# Side-chain swaps in a nanobody directed against a DUF1488 protein

The target was a DUF1488 family protein from Sphingomonas gei.

Target sequence: MTADQLEIDTRSVFDNIDARQVEFEAEVDGDDYQFAVQYSVLEALTGEAPDGDAEIKFNQMIDAVKDASLAALSRDSDREIIVVSENDLDQ

Starting nanobody, numbered sequentially along the chain: QVQLVESGGGLVQPGRSLRLSCAASGYTGSFSTMAWYRQAPGKQRELVASINRQGYTHYADSVKGRFTISRDNGKNTVYLQMNSLKPEDTAVYYCNVVLDDYWGQGTQVTVSS

Predicted starting complex, target first:
């Protein structure tokens, strides 16, 4: 799978500040999946923790977020929500 | 189709205030994260402020304490209150729907004696 095969539904993107994650729906190979990208991923990518700007950081680093999301999906494809963590940034 | 229209720019003296508005039309569903960017001649466009769907805000360090972003969910409108304006705030200000890459045409703010 490649980052070009993950299609984010931009209207589904939600900054869940209480859970410290950005949630979204995306289509991969014709199937819909729910993802949660932890704030720690966005901090690792940008050098700063989200502070009301998590969707800005998400969008700024969208290609890396897509790659990490595909990595997370490959590891835990049977979850209702695929959690993307820093471990997914290293391929 | 989504259309963003900025208004409220103008020429003002240092220390004065302006209020920018961004009216979004054609936008269906929840009002997503909106941002104000600015671009001065010869410089890269920079983030000024953003406000997400839940009302949480973020500001560039250069404007913290002077600028306030707010939203009116009933009008699909986002505002930027700019107080204590300085000559370095001179720029074209753009409204943007984050993630959907919708941009307005921009409104000029000029702060000069």
């Amino acid at each position: 799978m490649t980052a070009d095969q993950l299609e984010i539904d931009t209207r589904s993107v939600f900054d869940n500040i209480d859970a410290r994650q950005v949630e979204f729906e995306a289509e991969v190979d014709g199937d819909d999946y729910q993802f949660a990208v932890q704030y720690s991923v966005l901090e690792a990518l940008t050098g700063e923790a989200p502070d009301g700007d998590a969707e800005i950081k998400f969008n700024q680093m969208i290609d890396a977020v897509k790659d990490a999301s595909l990595a997370a999906l490959s590891r835990d494809s049977d979850r209702e929500i695929i959690v993307v963590s820093e471990n997914d940034l290293d391929q | 189709q989504v259309q963003l229209v900025e208004s409220g720019g103008g020429l003002v003296q240092p220390g004065r205030s302006l209020r920018l508005s961004c009216a979004a039309s054609g936008y269906t569903g929840s009002f997503s994260t909106m941002a104000w960017y600015r671009q001065a001649p010869g410089k890269q466009r920079e983030l000024v402020a953003s406000i997400n769907r839940q009302g949480y805000t973020h500001y560039a360090d250069s404007v913290k304490g002077r600028f306030t972003i707010s939203r009116d969910n009933g009008k699909n409108t986002v505002y930027l209150q700019m107080n204590s304006l300085k000559p370095e705030d001179t720029a074209v200000y753009y409204c943007n729907v984050v993630l959907d890459d919708y941009w307005g045409q921009g409104t000029q703010v000029t702060v000069s004696s």

All structures and effects on binding described here were computed from a modelled interface, and none was measured.

(1) The first round combined p.Ser50Arg and p.Tyr56Asp in the nanobody's CDR2 with p.Leu99Phe in CDR3, and was predicted to destabilize the complex severely. In the parent, here the starting design, Ser50 lay against target Ile56, Tyr56 against target Ile17, and Leu99 among target Thr10, Val13, Phe58 and Asn59. The variant could not be placed reliably on the target. Charges introduced beside isoleucines may have been unfavorable, as may the bulkier ring at 99.

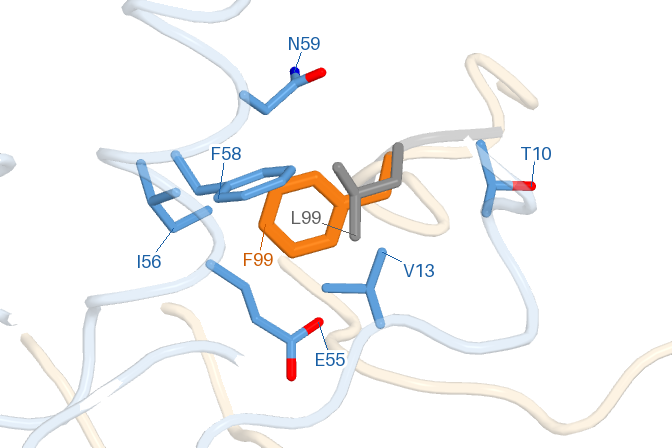
The p.Leu99Phe swap overlaid on the parent's pose near target Thr10, Val13, Phe58 and Asn59, with the old side chain gray, the new one orange and target residues blue. Only one of the repeated predictions is pictured each time, with dashes for its possible hydrogen bonds; the discussion ignores those that don't recur across predictions.

(2) With p.Tyr56Met and p.Val98Ala, predicted binding was greatly reduced. Val98 in CDR3 had rested on Ile56 and Asn59 of a target helix, and Tyr56 on target Ile17. No dependable pose emerged. Both swaps kept a nonpolar character but removed bulk, so a looser fit was a possible cause.

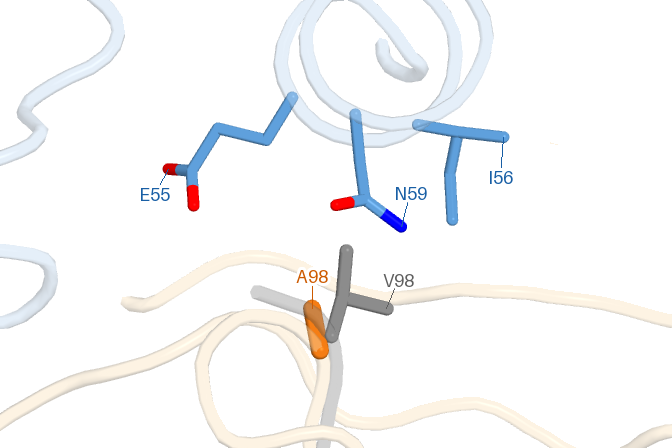
The p.Val98Ala swap overlaid on the parent's pose beside target Glu55, Ile56 and Asn59.

(3) Pairing p.Tyr27Val in CDR1 with p.His58Tyr in CDR2 left predicted binding essentially unchanged, and the parent was retained. Tyr27 had packed against target Arg11, which valine only grazed. Tyr58 still leaned on target Asp53 but lacked the histidine's hydrogen bonds to that residue and to the target Asp51 backbone. Nanobody Arg53 also lost its bond to the target Val13 backbone. These interactions therefore appeared dispensable in this setting.

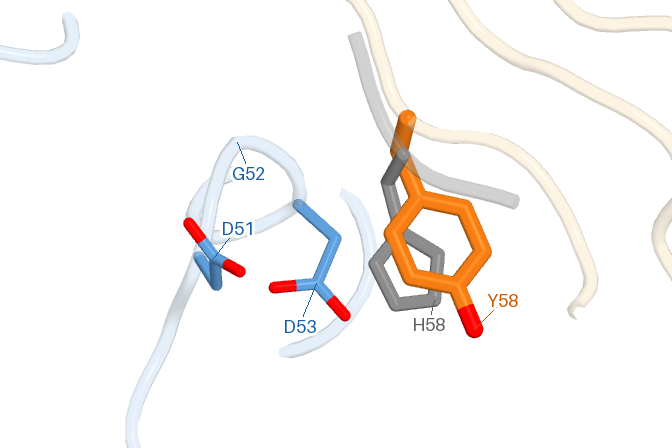
The p.His58Tyr swap beside target Asp51, Gly52 and Asp53.

(4) The swaps p.Tyr56Arg and p.Asp100Ile were predicted to be highly damaging. Asp100 in CDR3 had formed a salt bridge with target Arg11 and a hydrogen bond with target Thr10, neither of which an isoleucine side chain can make. Arginine meanwhile replaced the ring next to target Ile17 with a charge. Either change could explain why the variant's position was left uncertain.

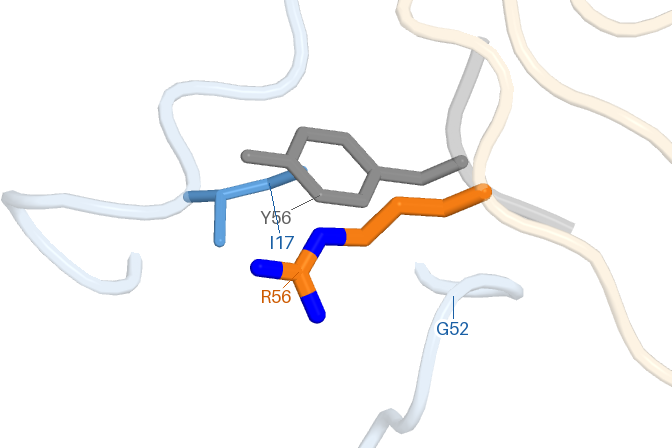
The p.Tyr56Arg swap near target Ile17 and Gly52.

(5) Predicted affinity was much lower after p.Thr33Ser, p.Ser50Trp and p.Asn52His. In the parent, Thr33 of CDR1 had packed against and hydrogen-bonded to target Glu55, while in CDR2 Asn52 bonded to target Asp15 and Ser50 touched target Ile56. The variant had no well-defined pose. Tryptophan may have been too large for the space occupied by serine, although the accompanying swaps could also have contributed.

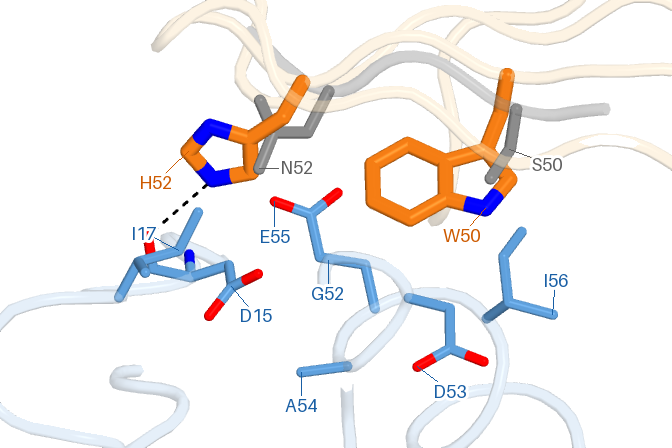
The p.Asn52His and p.Ser50Trp swaps near target Asp15, Ile17, Glu55 and Ile56.

(6) Together, p.Thr28Ile, p.Arg53Leu and p.Tyr56Gln were predicted to impair binding, though less severely than the earlier losses. Thr28 in CDR1 had bonded to target Arg11 through its backbone, and Arg53 in CDR2 to the backbone of target Val13. Leucine offered no side-chain donor, and glutamine put a polar group beside target Ile17. Without a trustworthy pose, the cause remained unresolved.

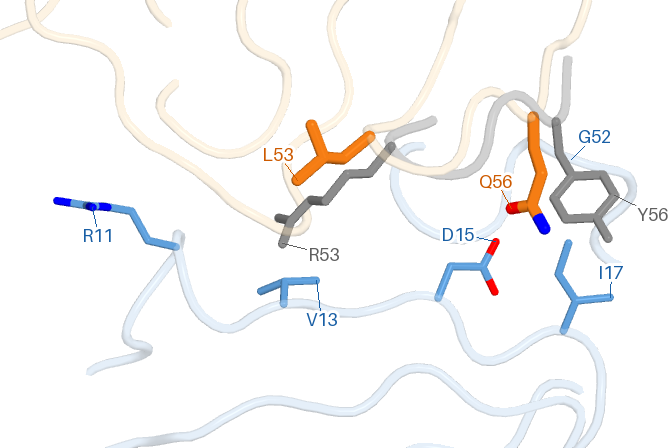
The p.Tyr56Gln and p.Arg53Leu swaps near target Arg11, Val13, Asp15 and Ile17.

(7) A round introducing p.Arg53Gly and p.His58Lys was predicted to destabilize the complex markedly. Glycine removed the side chain that had reached the target Val13 backbone, and probably made CDR2 more flexible. Lysine might have complemented the acidic target loop at Asp51 and Asp53, where histidine had bonded, but no convincing pose formed to show such a pairing.

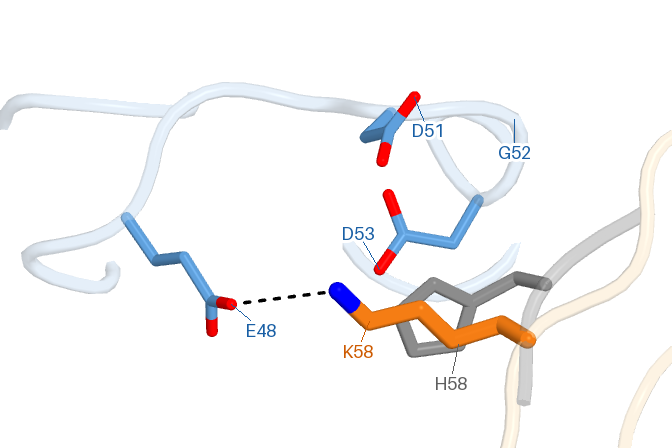
The p.His58Lys swap near target Glu48, Asp51, Gly52 and Asp53.

(8) The single swap p.Thr33Val was predicted to improve binding, and this variant became the parent. Valine kept threonine's branched shape and its packing on target Glu55 but gave up the hydrogen bond. Nanobody Asn52 now bonded to Glu55 instead. In CDR1, Phe31 gained packing on target Arg11 and Ser32 a bond to the target Val13 backbone, while framework Leu47 lost contact with target Ile56. The benefit plausibly came from nonpolar packing on the glutamate's carbon chain together with this resettling of neighboring residues.

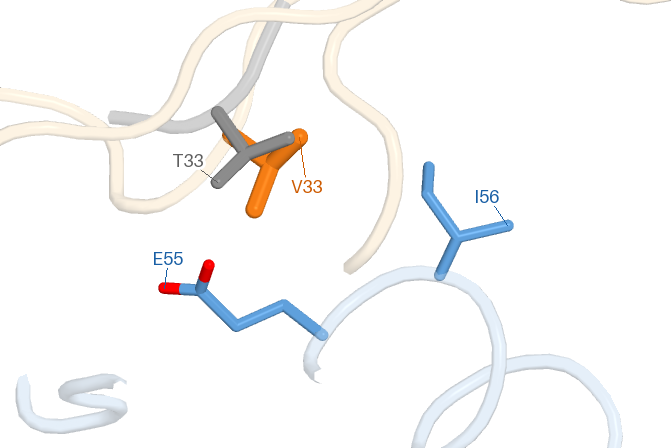
The p.Thr33Val swap beside target Glu55 and Ile56.

(9) Predicted affinity was higher with p.Tyr27Val, p.Ser30Ile and p.Tyr56Ser, and all three were carried forward. Tyr27 no longer had a stable contact in the parent, and Val27 only brushed target Arg11, as did both serine and isoleucine at position 30 of CDR1. Ser56 exchanged the ring's packing on target Ile17 for a faint touch on Ile17 and Gly52. Nanobody Thr28 regained its backbone bond to target Arg11, while Ser32 lost a bond to target Glu55. These modest changes did not clearly explain the gain.

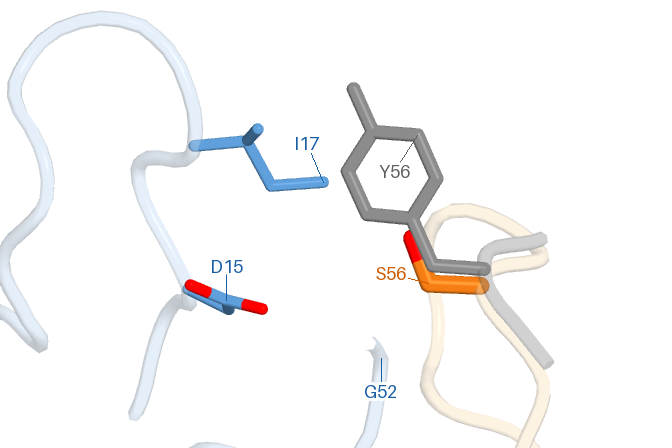
The p.Tyr56Ser swap near target Asp15, Ile17 and Gly52.

(10) The combination of p.Phe31Glu, p.Ser32Val and p.Val98His was predicted to impair binding heavily. It removed the ring lying on target Arg11, the serine that bonded to the target Val13 backbone, and the valine against target Ile56 and Asn59. The variant did not settle into a reliable pose. Any attraction between the new glutamate and target Arg11 was apparently insufficient to compensate.

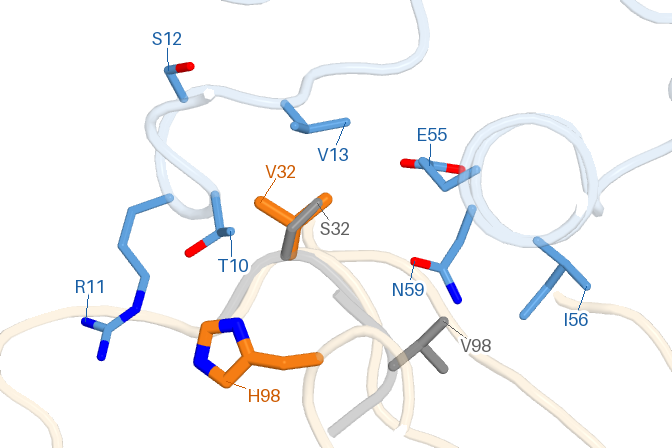
The p.Val98His and p.Ser32Val swaps overlaid on the parent's pose near target Arg11, Val13, Ile56 and Asn59.

(11) With p.Ile30Pro and p.Val98Leu, predicted binding was sharply reduced. The contacts gave little explanation, since Pro30 skimmed target Arg11 as isoleucine had, and Leu98 kept valine's packing on target Ile56 and Asn59. Proline may have constrained CDR1 unfavorably, or the longer leucine may have fitted the target helix less well.

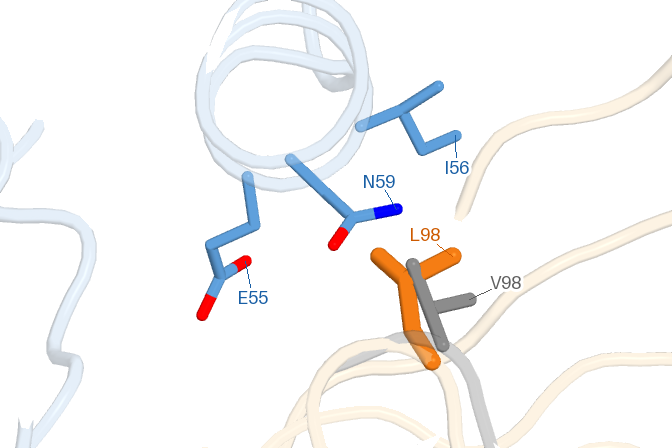
The p.Val98Leu swap beside target Glu55, Ile56 and Asn59.

(12) The CDR2 pair p.Gln54Tyr and p.His58Tyr was predicted to be very damaging. Tyr54 preserved glutamine's packing on target Phe14 but lost its hydrogen bond to the backbone of Asp15 in the same strand. Tyr58 touched target Gly52 as well as Asp53, where histidine had packed, and nanobody Leu47 regained contact with target Ile56. Because p.His58Tyr had been tolerated in round 3, the lost bond at position 54 was the likelier cause.

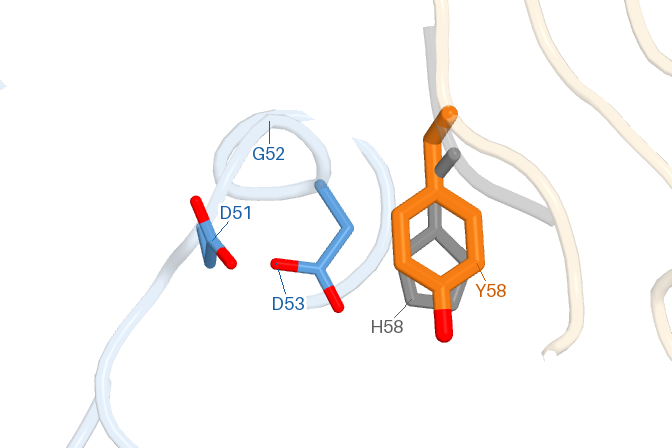
The p.His58Tyr swap next to target Asp51, Gly52 and Asp53.

(13) Combining p.Ser56Ile with p.His58Tyr was predicted to stabilize the complex, and both swaps passed into the new parent. Where serine had scarcely reached the target, nanobody Ile56 packed against Asp15, Ile17 and Gly52, and Gln54 gained packing on target Asp15. Tyr58 lay on target Asp53 just as histidine had. The contacts thus suggested that a branched, nonpolar side chain filled the space at 56 well, although it was never tested alone. The contrast with round 12 also argued against tyrosine at 58 being harmful in itself.

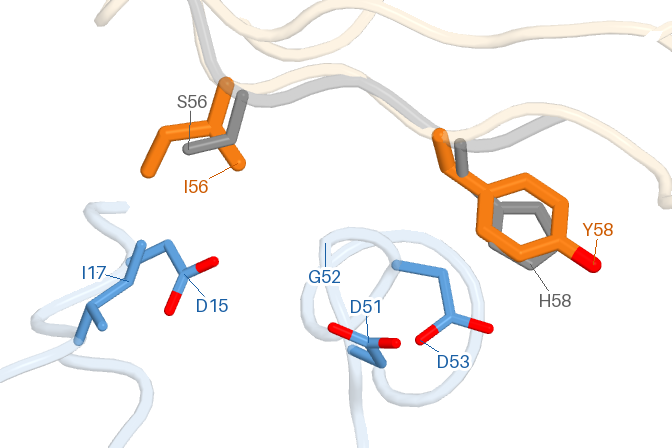
The p.His58Tyr and p.Ser56Ile swaps near target Asp15, Ile17, Gly52 and Asp53.

(14) After p.Gly29Ser, p.Gln54Leu and p.Ile56Ser, predicted affinity was far lower. Gly29 in CDR1 had been only marginally in contact with target Arg11, and the variant's pose was uncertain. Leucine could not reproduce the glutamine's bond to the target Asp15 backbone, and serine was too short to retain the packing around target Ile17. Since serine at 56 had served in an earlier parent, the swaps at 54 or 29 probably contributed.

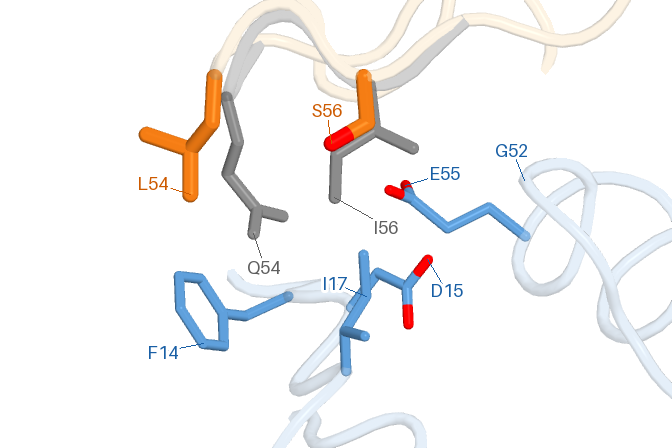
The p.Gln54Leu and p.Ile56Ser swaps overlaid on the parent's pose near target Phe14, Asp15, Ile17 and Gly52.

(15) The swaps p.Ile30Glu, p.Val98Ser and p.Asp100Tyr were predicted to destabilize the complex strongly. Glu30 lost even isoleucine's light touch on target Arg11, and Ser98 hardly reached target Ile56 and Asn59. Tyr100 merely grazed target Thr10, forfeiting the aspartate's hydrogen bond there and its salt bridge to Arg11. The nanobody shifted, and Phe31 came away from target Arg11 and Leu99 from target Phe58. This suggested that CDR3 helped to position the wider interface.

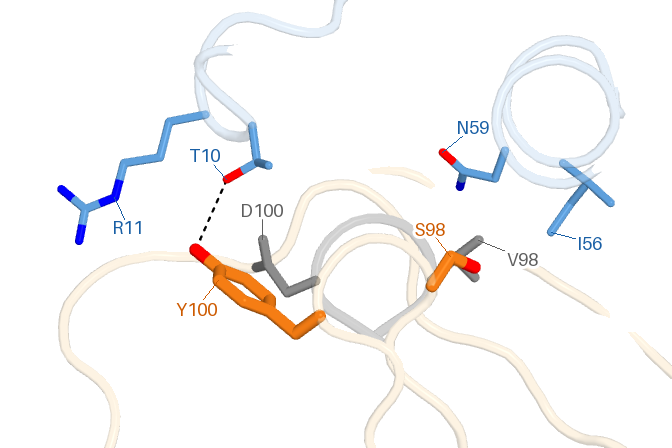
The p.Asp100Tyr and p.Val98Ser swaps near target Thr10, Arg11, Ile56 and Asn59.

(16) Predicted binding was greatly reduced by p.Thr28Ser, p.Arg53Thr and p.Leu99Phe. Ser28 kept the backbone bond to target Arg11, but Thr53 made no lasting contact where arginine had bonded to the Arg11 backbone. Phe99 retained leucine's partners and also reached target Glu55. However, nanobody Gln54 and Ile56 lost their packing on target Asp15, and Asp100 its packing on target Thr10. The larger ring may have nudged the surfaces apart, or the shortened residue at 53 may have loosened CDR2.

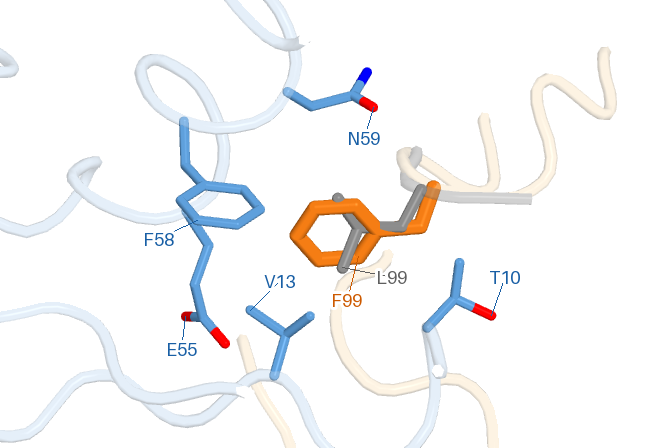
The p.Leu99Phe swap among target Thr10, Val13, Glu55, Phe58 and Asn59.

The best design was that of round 13, which differed from the start by p.Tyr27Val, p.Ser30Ile, p.Thr33Val, p.Tyr56Ile and p.His58Tyr. Its interface was modelled with confidence, and its predicted binding was greatly improved over the start.

Final sequence: QVQLVESGGGLVQPGRSLRLSCAASGVTGIFSVMAWYRQAPGKQRELVASINRQGITYYADSVKGRFTISRDNGKNTVYLQMNSLKPEDTAVYYCNVVLDDYWGQGTQVTVSS

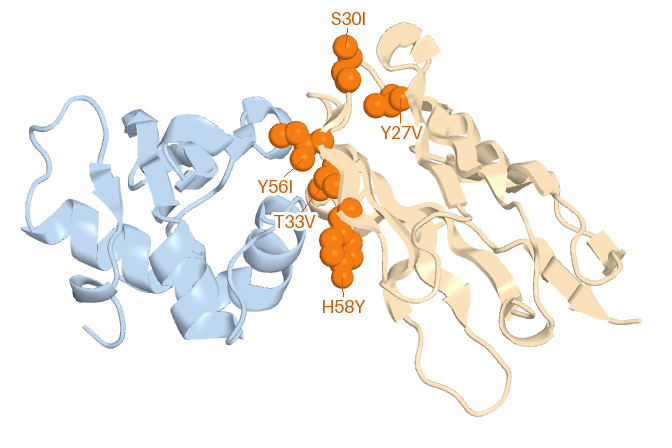
The whole final complex, with the target pale blue, the nanobody pale orange and the side chains that differ from the start as orange spheres.

Against this target, the predictions favored compact nonpolar side chains at the packing sites. These were nanobody Val33 on target Glu55, Ile56 over target Asp15, Ile17 and Gly52, Val98 on target Ile56 and Asn59, and Leu99 among target Thr10, Val13, Phe58 and Asn59. They also favored keeping the polar anchors: nanobody Asp100 against target Thr10 and Arg11, Gln54 and Arg53 for bonds to the target backbone, and Asn52 beside target Glu55. Target Arg11 was further held by the nanobody's Phe31 ring and Thr28 backbone. Position 58 accepted histidine or tyrosine against target Asp53, and position 27 did not need a ring.

The predictions disfavored variants that placed large residues at nanobody position 50, charges at 56 or phenylalanine at 99, and those that replaced Arg53, Gln54, Val98 or Asp100. Each of these cautions rested on swaps made in combination, and only the predicted benefit of p.Thr33Val was shown in isolation.